Scientist: What surface does this nanobody cover on its target, the ribonuclease 3-like protein of Trifolium pratense?

The target sequence is: MRSTPTFTIFAIFLITILPHGHSSSPFSTALETLQKQLGYNFTSVSLLRRAMTHASFSQENNKAFSIVGATIIESTVSFNLISKYIDISAKELNHKLSLISNVDSSCAVDGINLGLHKVVRVSSKTNSSSTAVVCGAFRSIFAAIAIDTGNPCNAGNFFLNIHGGLDLGVYAAM

The starting nanobody is: EVQLVESGGGVVQPGGSLRLSCVASRIISDMVAMAWYRQTPGNQRDWLATILKLGAARYADSVKGRFTVSRDNAKNTVYLQMNSLRPEDTALYYCRDASNDYWGQGTLVTVSS

Computed backbone of the complex, before any changes:
């Protein structure tokens, strides 16, 4: 863990009072747009910048963030399913988790819907639209939110809002 | 307290179109994720579409290509444009603020000759 959430919280109010420097780069503008889309304003925008940076682009990249983000997504989904259906079988729970964790059919679809293939920084030799790159960036968003807030549960709620169709009342066959 | 009010339901012939509206009676502070659902008698609510604050949208496979969700943030309103309606689209349609788990009361759509 790189920083404490208490320090971050106090810095939010100070930053909003002071004028910010010039931040008109296309990448910085894309990060501002993404924050509005997510409905979350980062205290440390550097976390979102890292989440949108593929390993091909920089040593400071989203590789570890994507692992943490995947864990947050699975914890959120599994907790909400078992909380609604306390007697859910392990087979049914694993099946639902496998669907949500699928890189091609779920993770990358959510990332493309957010336009992440147009935001994530990659090297000239890397396809920013590949499902692996997009999914890594998508998962990394939730790690970034969790670090910025100090609360993985908050990050999980943003996933539920973005993905849709996972609300406890919408799964008919458990 | 936030209330969501759906409107635009009614009776329409197969192949017809309807546009549903969902307006917040009070300003919803974030309106980050808004969704449409439908429910037929004896069944659970089916998710149809979700739209995020800046217009990114996802659709259930059963309605993709026929239904379009949109929003007007200045009016705190979300729309569902339903085209090429079929008898199986007959249902009670709900608007939901997914971020805060608020539901509207629903508007009835009947597709019949």
């Amino acid at each position: 863990m790189r920083s404490t959430p208490t320090f971050t919280i106090f810095a939010i109010f100070l930053i909003t009072i002071l004028p910010h420097g010039h931040s008109s780069s296309p990448f910085s503008t894309a990060l501002e747009t993404l924050q509005k889309q997510l409905g979350y304003n980062f205290t440390s925008v550097s976390l979102l910048r890292r989440a949108m940076t593929h390993a091909s682009f920089s040593q400071e990249n989203n590789k570890a963030f994507s692992i943490v983000g995947a864990t947050i997504i699975e914890s959120t989904v599994s907790f909400n399913l078992i909380s609604k259906y306390i007697d859910i079988s392990a087979k049914e729970l694993n099946h639902k988790l496998s669907l949500i964790s699928n890189v091609d059919s779920s993770c990358a679809v959510d990332g493309i819907n957010l336009g992440l293939h147009k935001v994530v920084r990659v090297s000239s030799k890397t396809n920013s639209s590949s499902t692996a790159v997009v999914c890594g960036a998508f998962r990394s968003i939730f790690a970034a939110i969790a670090i910025d807030t100090g609360n993985p549960c908050n990050a999980g709620n943003f996933f539920l809002n973005i993905h849709g169709g996972l609300d406890l009342g919408v799964y008919a066959a458990m | 307290e936030v209330q969501l009010v759906e409107s635009g339901g009614g009776v329409v012939q197969p192949g017809g179109s309807l546009r549903l509206s969902c307006v917040a009676s009070r300003i919803i502070s974030d309106m980050v994720a808004m969704a449409w659902y439908r429910q037929t008698p004896g069944n659970q609510r089916d998710w149809l579409a979700t739209i995020l604050k800046l217009g990114a949208a996802r659709y259930a496979d059963s309605v993709k290509g026929r239904f379009t969700v949109s929003r007007d943030n200045a009016k705190n309103t979300v729309y569902l444009q339903m085209n090429s309606l079929r008898p199986e689209d007959t249902a009670l349609y709900y608007c939901r603020d997914a971020s805060n788990d608020y539901w509207g009361q629903g508007t009835l759509v009947t597709v019949s000759s």

Colleague: A patch of helices and adjoining loops, including target Lys36 to Gly39, Asp110, Asn113 and Asn161 to Asp167. All structures and binding effects here are computed; none is measured. Numbering is sequential along each chain, not by an antibody scheme.

The binder's CDR2 loop supplies much of the contact, helped by CDR1, CDR3 and framework residues such as Trp47. Each round mutates the current lead, the best binder so far, and is judged against it.

Scientist: Would you keep or drop a variant with Leu52 to Val and Ala57 to Phe?

Colleague: Drop it; predicted binding suffers badly. In CDR2, Leu52 rests against target Gln37 and Ile162, while Ala57 makes a backbone hydrogen bond to target Asn113. The variant has no reliable pose. Valine may be too short or phenylalanine too bulky.

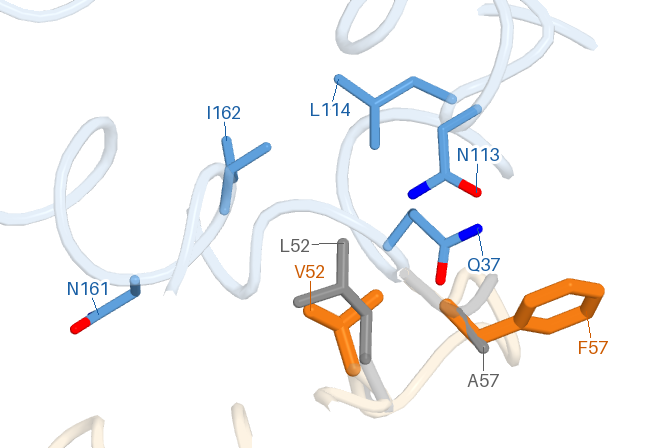
Leu52 to Val and Ala57 to Phe on the earlier pose, with old side chains gray, new ones orange, and target residues including Gln37, Asn113 and Ile162 blue. The close-ups each come from a single predicted structure, whose polar contacts are dashed; the text follows the consensus of the predictions, so the two can differ.

Scientist: Does Val32 to Gly with Ala56 to Gly retain, exceed or fall short of the current lead's binding?

Colleague: It falls far short in the prediction. Val32 in CDR1 touches target Gly39, and Ala56 in CDR2 touches target Asn113. Glycines remove those side chains and may loosen both loops, which could explain why no convincing pose emerges.

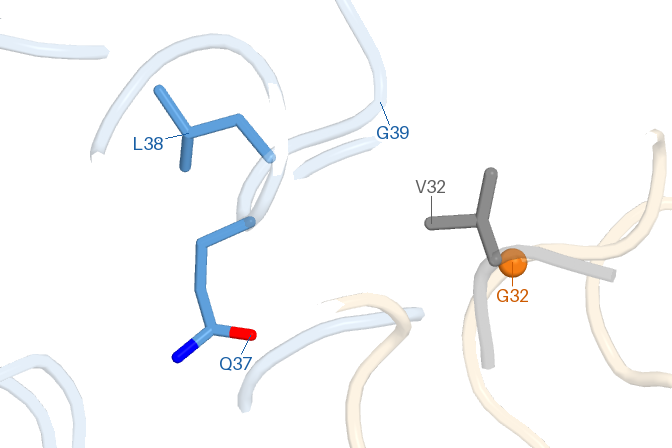
Val32 to Gly on the earlier pose, beside target Gln37, Leu38 and Gly39.

Scientist: Is binding worse or better with Leu54 to Phe and Arg58 to Gly?

Colleague: Predicted to be much worse. In CDR2, Leu54 lies against target Lys36 and Gln37, while Arg58 forms a salt bridge with target Asp110 and contacts target His163. The variant cannot be placed confidently. Losing the charge pair is a plausible cause, though the new ring may also fit poorly.

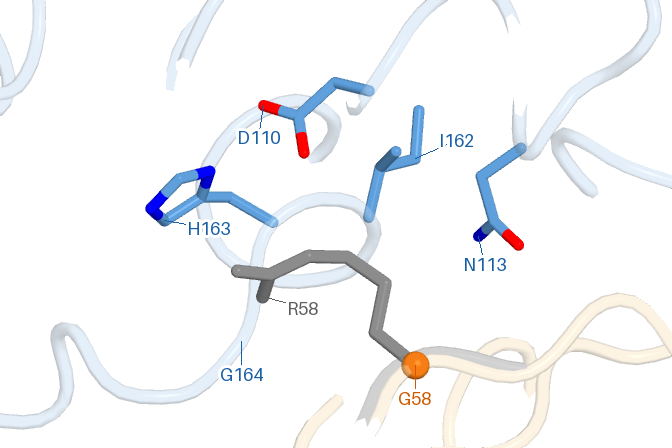
Arg58 to Gly on the earlier pose, near target Asp110 and His163.

Scientist: Would you keep Lys53 to Pro with Ala56 to Gly?

Colleague: Keep it; predicted binding improves, making this the current lead. In CDR2, Lys53 grazes target Lys36 and Gln37, and proline grazes only Gln37. Gly56 keeps just a trace of alanine's contact with target Asn113.

The pose shifts: binder Met31, Leu52 and Asp61 gain contacts with target Lys36, Asn113 and Asp167, respectively, while binder Val32, Ala33 and Leu54 lose some packing. Rigid proline and flexible glycine may together favor a different loop shape.

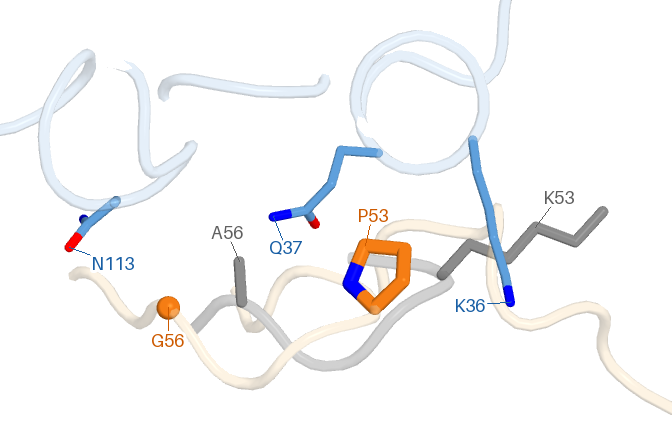
Lys53 to Pro and Ala56 to Gly, with target Lys36, Gln37 and Asn113.

Scientist: Does Ala33 to Ile with Ser99 to Thr match, exceed or fall short of that design?

Colleague: It far exceeds it in predicted binding and becomes the current lead. Ala33 in CDR1 hardly reaches target Asn161, whereas isoleucine packs against both Asn161 and Ile162. In CDR3, position 99 trades a faint contact with target Asn161 for one with Gly39. Added hydrophobic packing seems the likelier explanation, but neither mutation is tested alone.

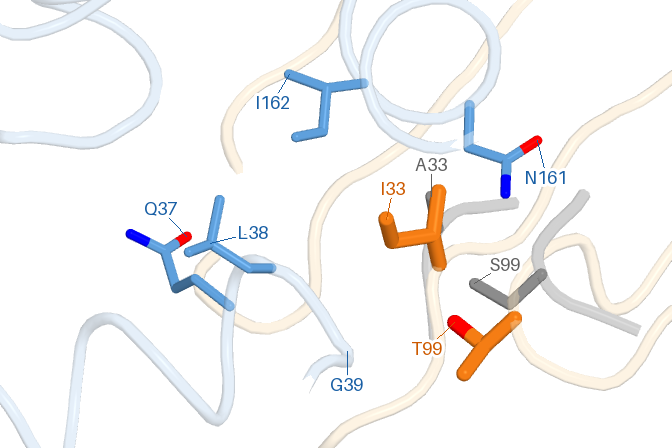
Ala33 to Ile and Ser99 to Thr, with target Gly39, Asn161 and Ile162.

Scientist: Worse or better with Pro53 to Asp and Gly56 to Ala?

Colleague: Far worse, as modelled. In the current lead, Pro53 sits against target Gln37 and Gly56 brushes target Asn113. The variant has no dependable pose, perhaps because replacing both undoes the loop's shape.

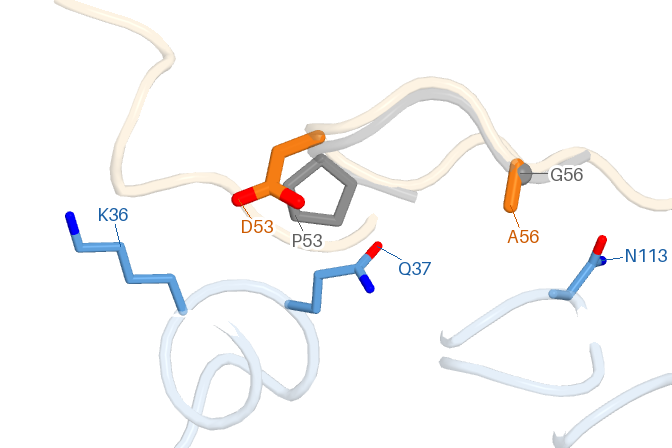
Pro53 to Asp and Gly56 to Ala on the earlier pose, near target Gln37 and Asn113.

Scientist: Keep or drop Leu52 to Arg with Tyr59 to Phe?

Colleague: Drop it; expected binding falls sharply. Leu52 now nestles against target Asn113, Leu114 and Ile162, while Tyr59 in CDR2 makes no lasting contact. The variant's placement is uncertain, but a long, charged side chain probably suits that largely hydrophobic spot poorly.

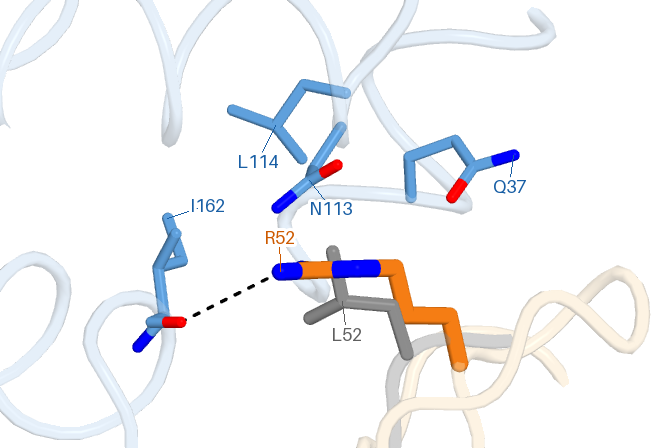
Leu52 to Arg, with target Asn113, Leu114 and Ile162.

Scientist: How does Arg58 to Tyr with Tyr59 to Leu compare with the current lead?

Colleague: Its predicted binding falls short. Tyr58 packs against target Asn113 and Ile162, replacing arginine's contacts with target Asp110 and His163. Position 59 still has no steady partner. The pose shifts, gaining some contacts and losing others, and the gains apparently cannot replace the salt bridge.

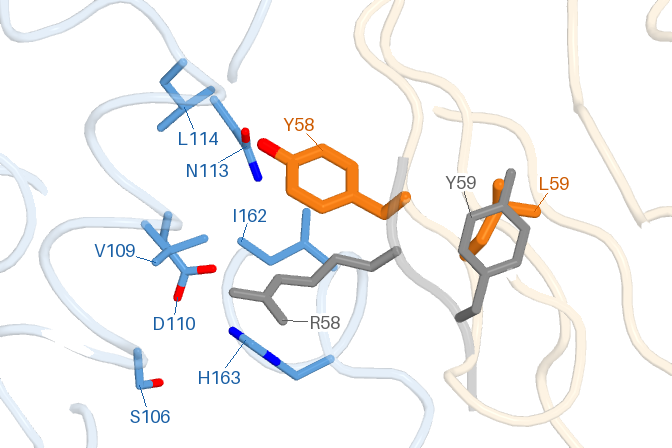
Arg58 to Tyr and Tyr59 to Leu, with target Asp110, Asn113, Ile162 and His163.

Scientist: Is binding better or worse with Pro53 to His and Arg58 to Ala?

Colleague: Much worse, by prediction, with no trustworthy pose. Alanine cannot pair with target Asp110 as arginine does, and histidine removes proline's backbone restraint beside target Gln37. Either could be responsible.

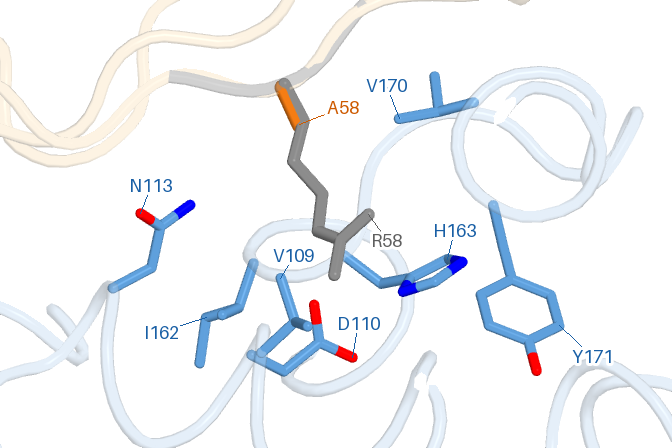
Arg58 to Ala on the earlier pose, near target Asp110 and His163.

Scientist: Would you keep Ile33 to Pro with Tyr59 to Phe?

Colleague: Either way; predicted binding hardly shifts, so the current lead stays. Pro33 leans on target Leu38 instead of Asn161 and Ile162, so one nonpolar contact may substitute for another. Phe59, like tyrosine, has no steady contact. Its tolerance here points to Arg52 as the trouble in that earlier pairing.

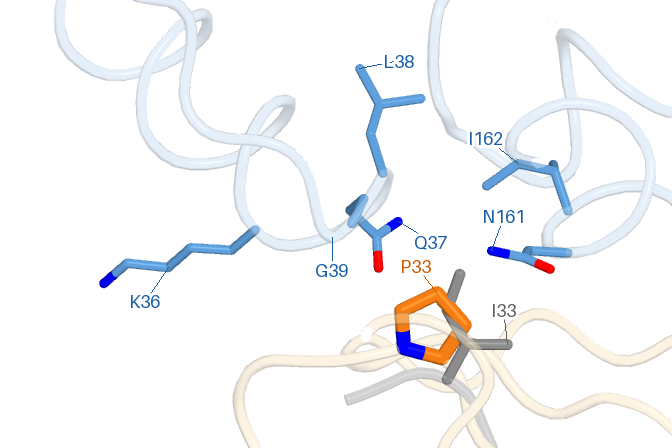
Ile33 to Pro, with target Leu38, Asn161 and Ile162.

Scientist: Does Ile33 to Thr with Gly56 to His retain, exceed or fall short of the current lead's binding?

Colleague: It is predicted to fall far short. Thr33 holds target Asn161 but loses Ile162. His56 adds hydrogen bonds to target Gln37 and Asn113, yet binder Leu52 loses its packing on target Asn113 and Leu114. The new polar bonds seem not to repay the lost packing.

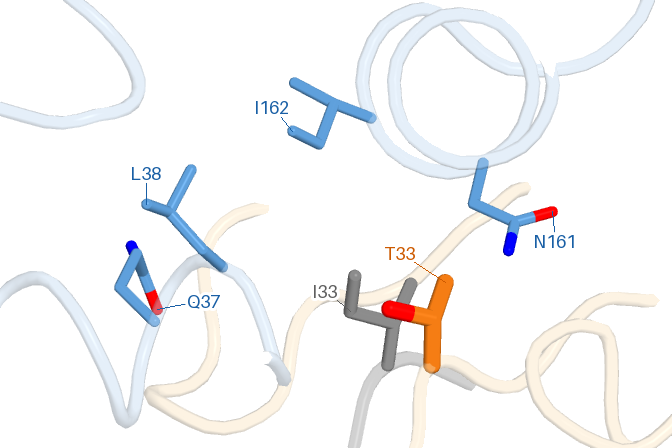
Ile33 to Thr, with target Asn161 and Ile162.

Scientist: Worse or better with Leu52 to Ile and Ala57 to Tyr?

Colleague: Far worse in the computation, and no clear pose results. Isoleucine branches nearer the backbone and may miss leucine's fit against target Leu114 and Ile162. Alternatively, tyrosine may crowd the spot where Ala57 hydrogen-bonds to target Asn113.

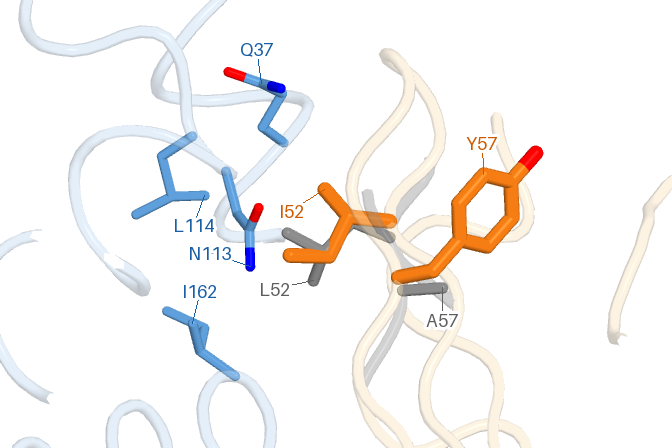
Leu52 to Ile and Ala57 to Tyr, with target Asn113, Leu114 and Ile162.

Scientist: Keep or drop Thr50 to Lys with Arg58 to Gly?

Colleague: Drop it; modelled binding suffers. Thr50 in CDR2 only skims the target, whereas lysine hydrogen-bonds to the backbone of target Ile162. But Gly58 gives up target Asp110 and His163, and binder Leu52 loses target Leu114 and Ile162. Those losses probably outweigh the new bond.

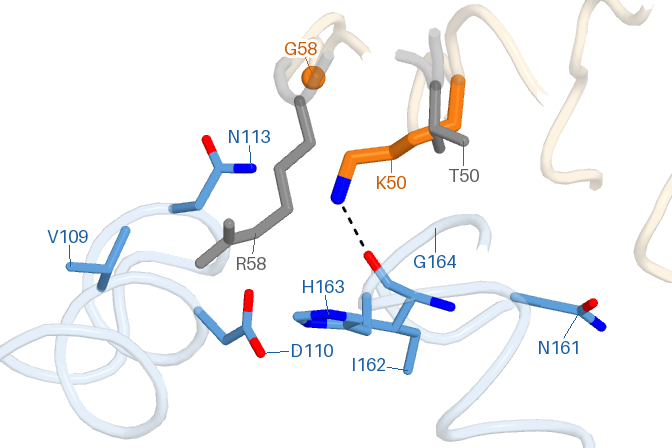
Thr50 to Lys and Arg58 to Gly, with target Asp110, Ile162 and His163.

Scientist: Where does Ile33 to Val with Arg58 to Ile stand against the current lead?

Colleague: Far short in predicted binding, without a reliable pose. Valine has less reach toward target Asn161 and Ile162, and isoleucine offers no positive charge to target Asp110. Both may contribute.

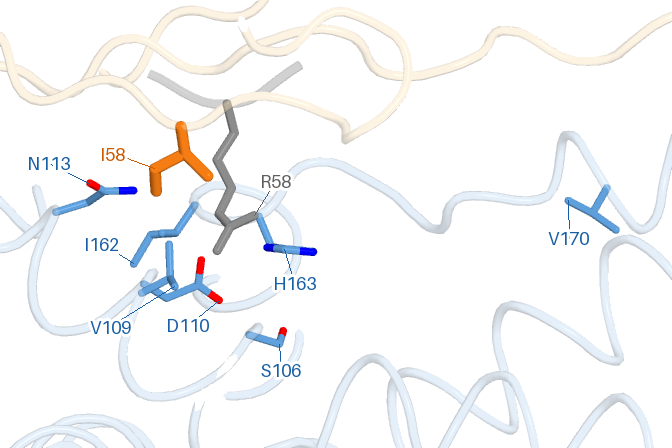
Arg58 to Ile, with target Asp110 and His163.

Scientist: Is binding worse or better with Ile33 to Met and Leu54 to Asp?

Colleague: Predicted to be far worse, with the pose unresolved. Flexible methionine may fit target Asn161 and Ile162 less snugly. Aspartate brings a charge, costly to shield from water, where leucine packs against target Gln37.

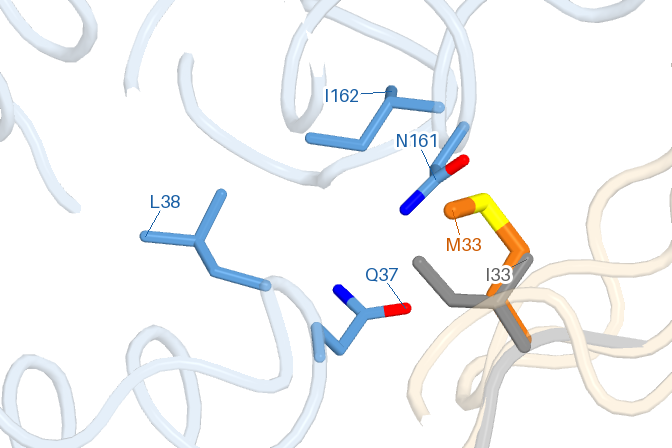
Ile33 to Met on the earlier pose, near target Asn161 and Ile162.

Scientist: Would you keep Pro53 to Asp with Arg58 to Pro?

Colleague: Drop it; computed binding suffers greatly, and no firm pose appears. It replaces both the ring resting on target Gln37 and the partner of target Asp110. Proline at 58 might also distort the binder's backbone.

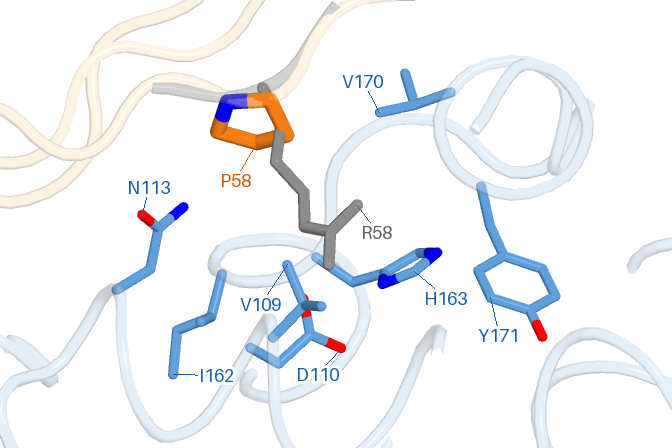
Arg58 to Pro on the earlier pose, near target Asp110 and His163.

Scientist: Does Leu54 to Glu with Thr99 to Ser match, exceed or fall short of the current lead?

Colleague: Its expected binding falls far short, and its placement is doubtful. Thr99 only brushes target Gly39, so suspicion falls more on position 54, where an acid again replaces leucine against target Gln37.

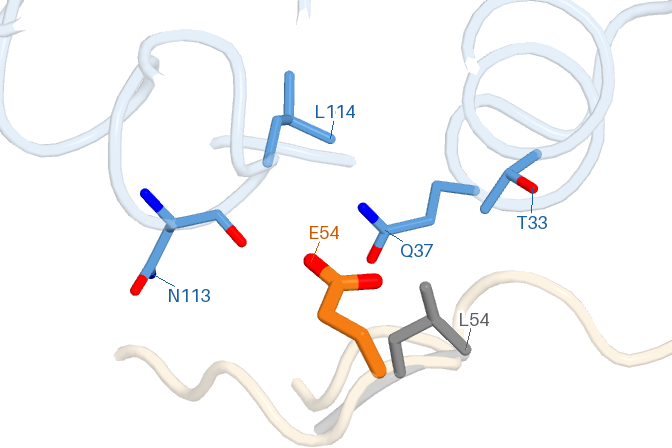
Leu54 to Glu on the earlier pose, near target Gln37 and Asn113.

Scientist: Worse or better with Val32 to Gly and Leu54 to Asn?

Colleague: Better, by prediction, so both mutations carry forward. Asn54 preserves leucine's packing and backbone hydrogen bond with target Gln37, and adds a hydrogen bond to the backbone of target Asn113. Its neutral amide can donate such a bond, which the acids ordinarily cannot.

Neither valine nor glycine at 32 has a steady contact here, and binder Met31 loses target Lys36. Asparagine is the plausible source of the gain, though it is not isolated.

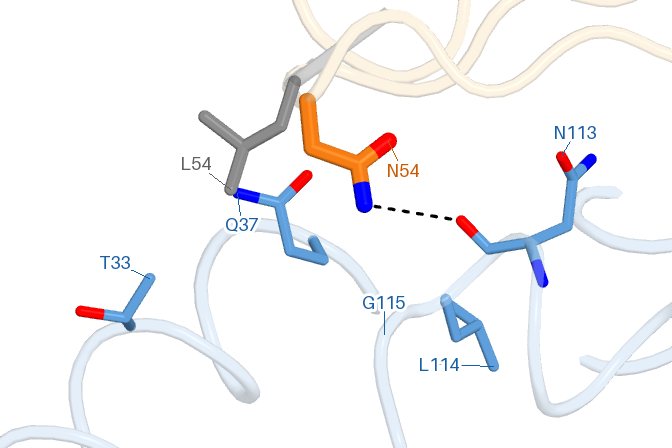
Leu54 to Asn, with target Gln37 and Asn113.

Scientist: Which design is best overall?

Colleague: That one, with a confidently modelled interface and far better predicted binding than the start. It carries Val32 to Gly, Ala33 to Ile, Lys53 to Pro, Leu54 to Asn, Ala56 to Gly and Ser99 to Thr.

Its sequence is: EVQLVESGGGVVQPGGSLRLSCVASRIISDMGIMAWYRQTPGNQRDWLATILPNGGARYADSVKGRFTVSRDNAKNTVYLQMNSLRPEDTALYYCRDATNDYWGQGTLVTVSS

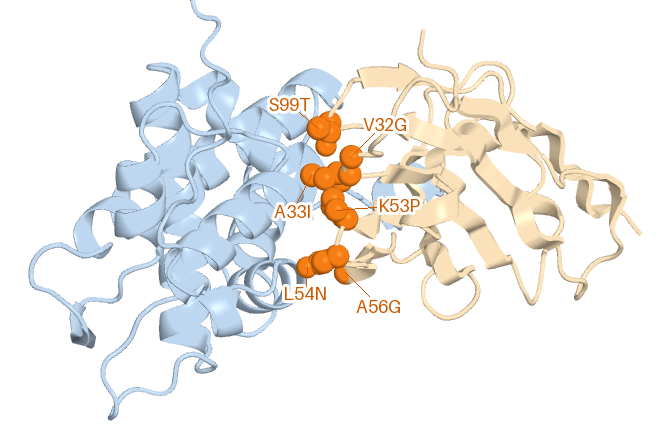
The final complex, target pale blue and binder pale orange, with side chains that differ from the start as orange spheres.

Scientist: What does this target want from a binder?

Colleague: The predictions favor an interface centered on CDR2. Arg58 supplies a positive charge for target Asp110 and contacts target His163, while Leu52 gives hydrophobic packing against target Leu114 and Ile162. Neutral, polar Asn54 links target Gln37 and Asn113, and small Ala57 makes a backbone bond to that same Asn113. Pro53 and Gly56 probably shape the loop. Elsewhere, they favor nonpolar Ile33 against target Asn161 and Ile162, with proline a tolerated substitute, and framework Trp47 covers target Gly164 and Gly165.

They discourage replacing binder Arg58, Leu52 or Pro53, acids at 54, and bulky rings at 56 or 57, though each warning rests on paired mutations. Context matters too: glycines at 32 and 56 fare badly together in the starting nanobody, yet both are present in the best design.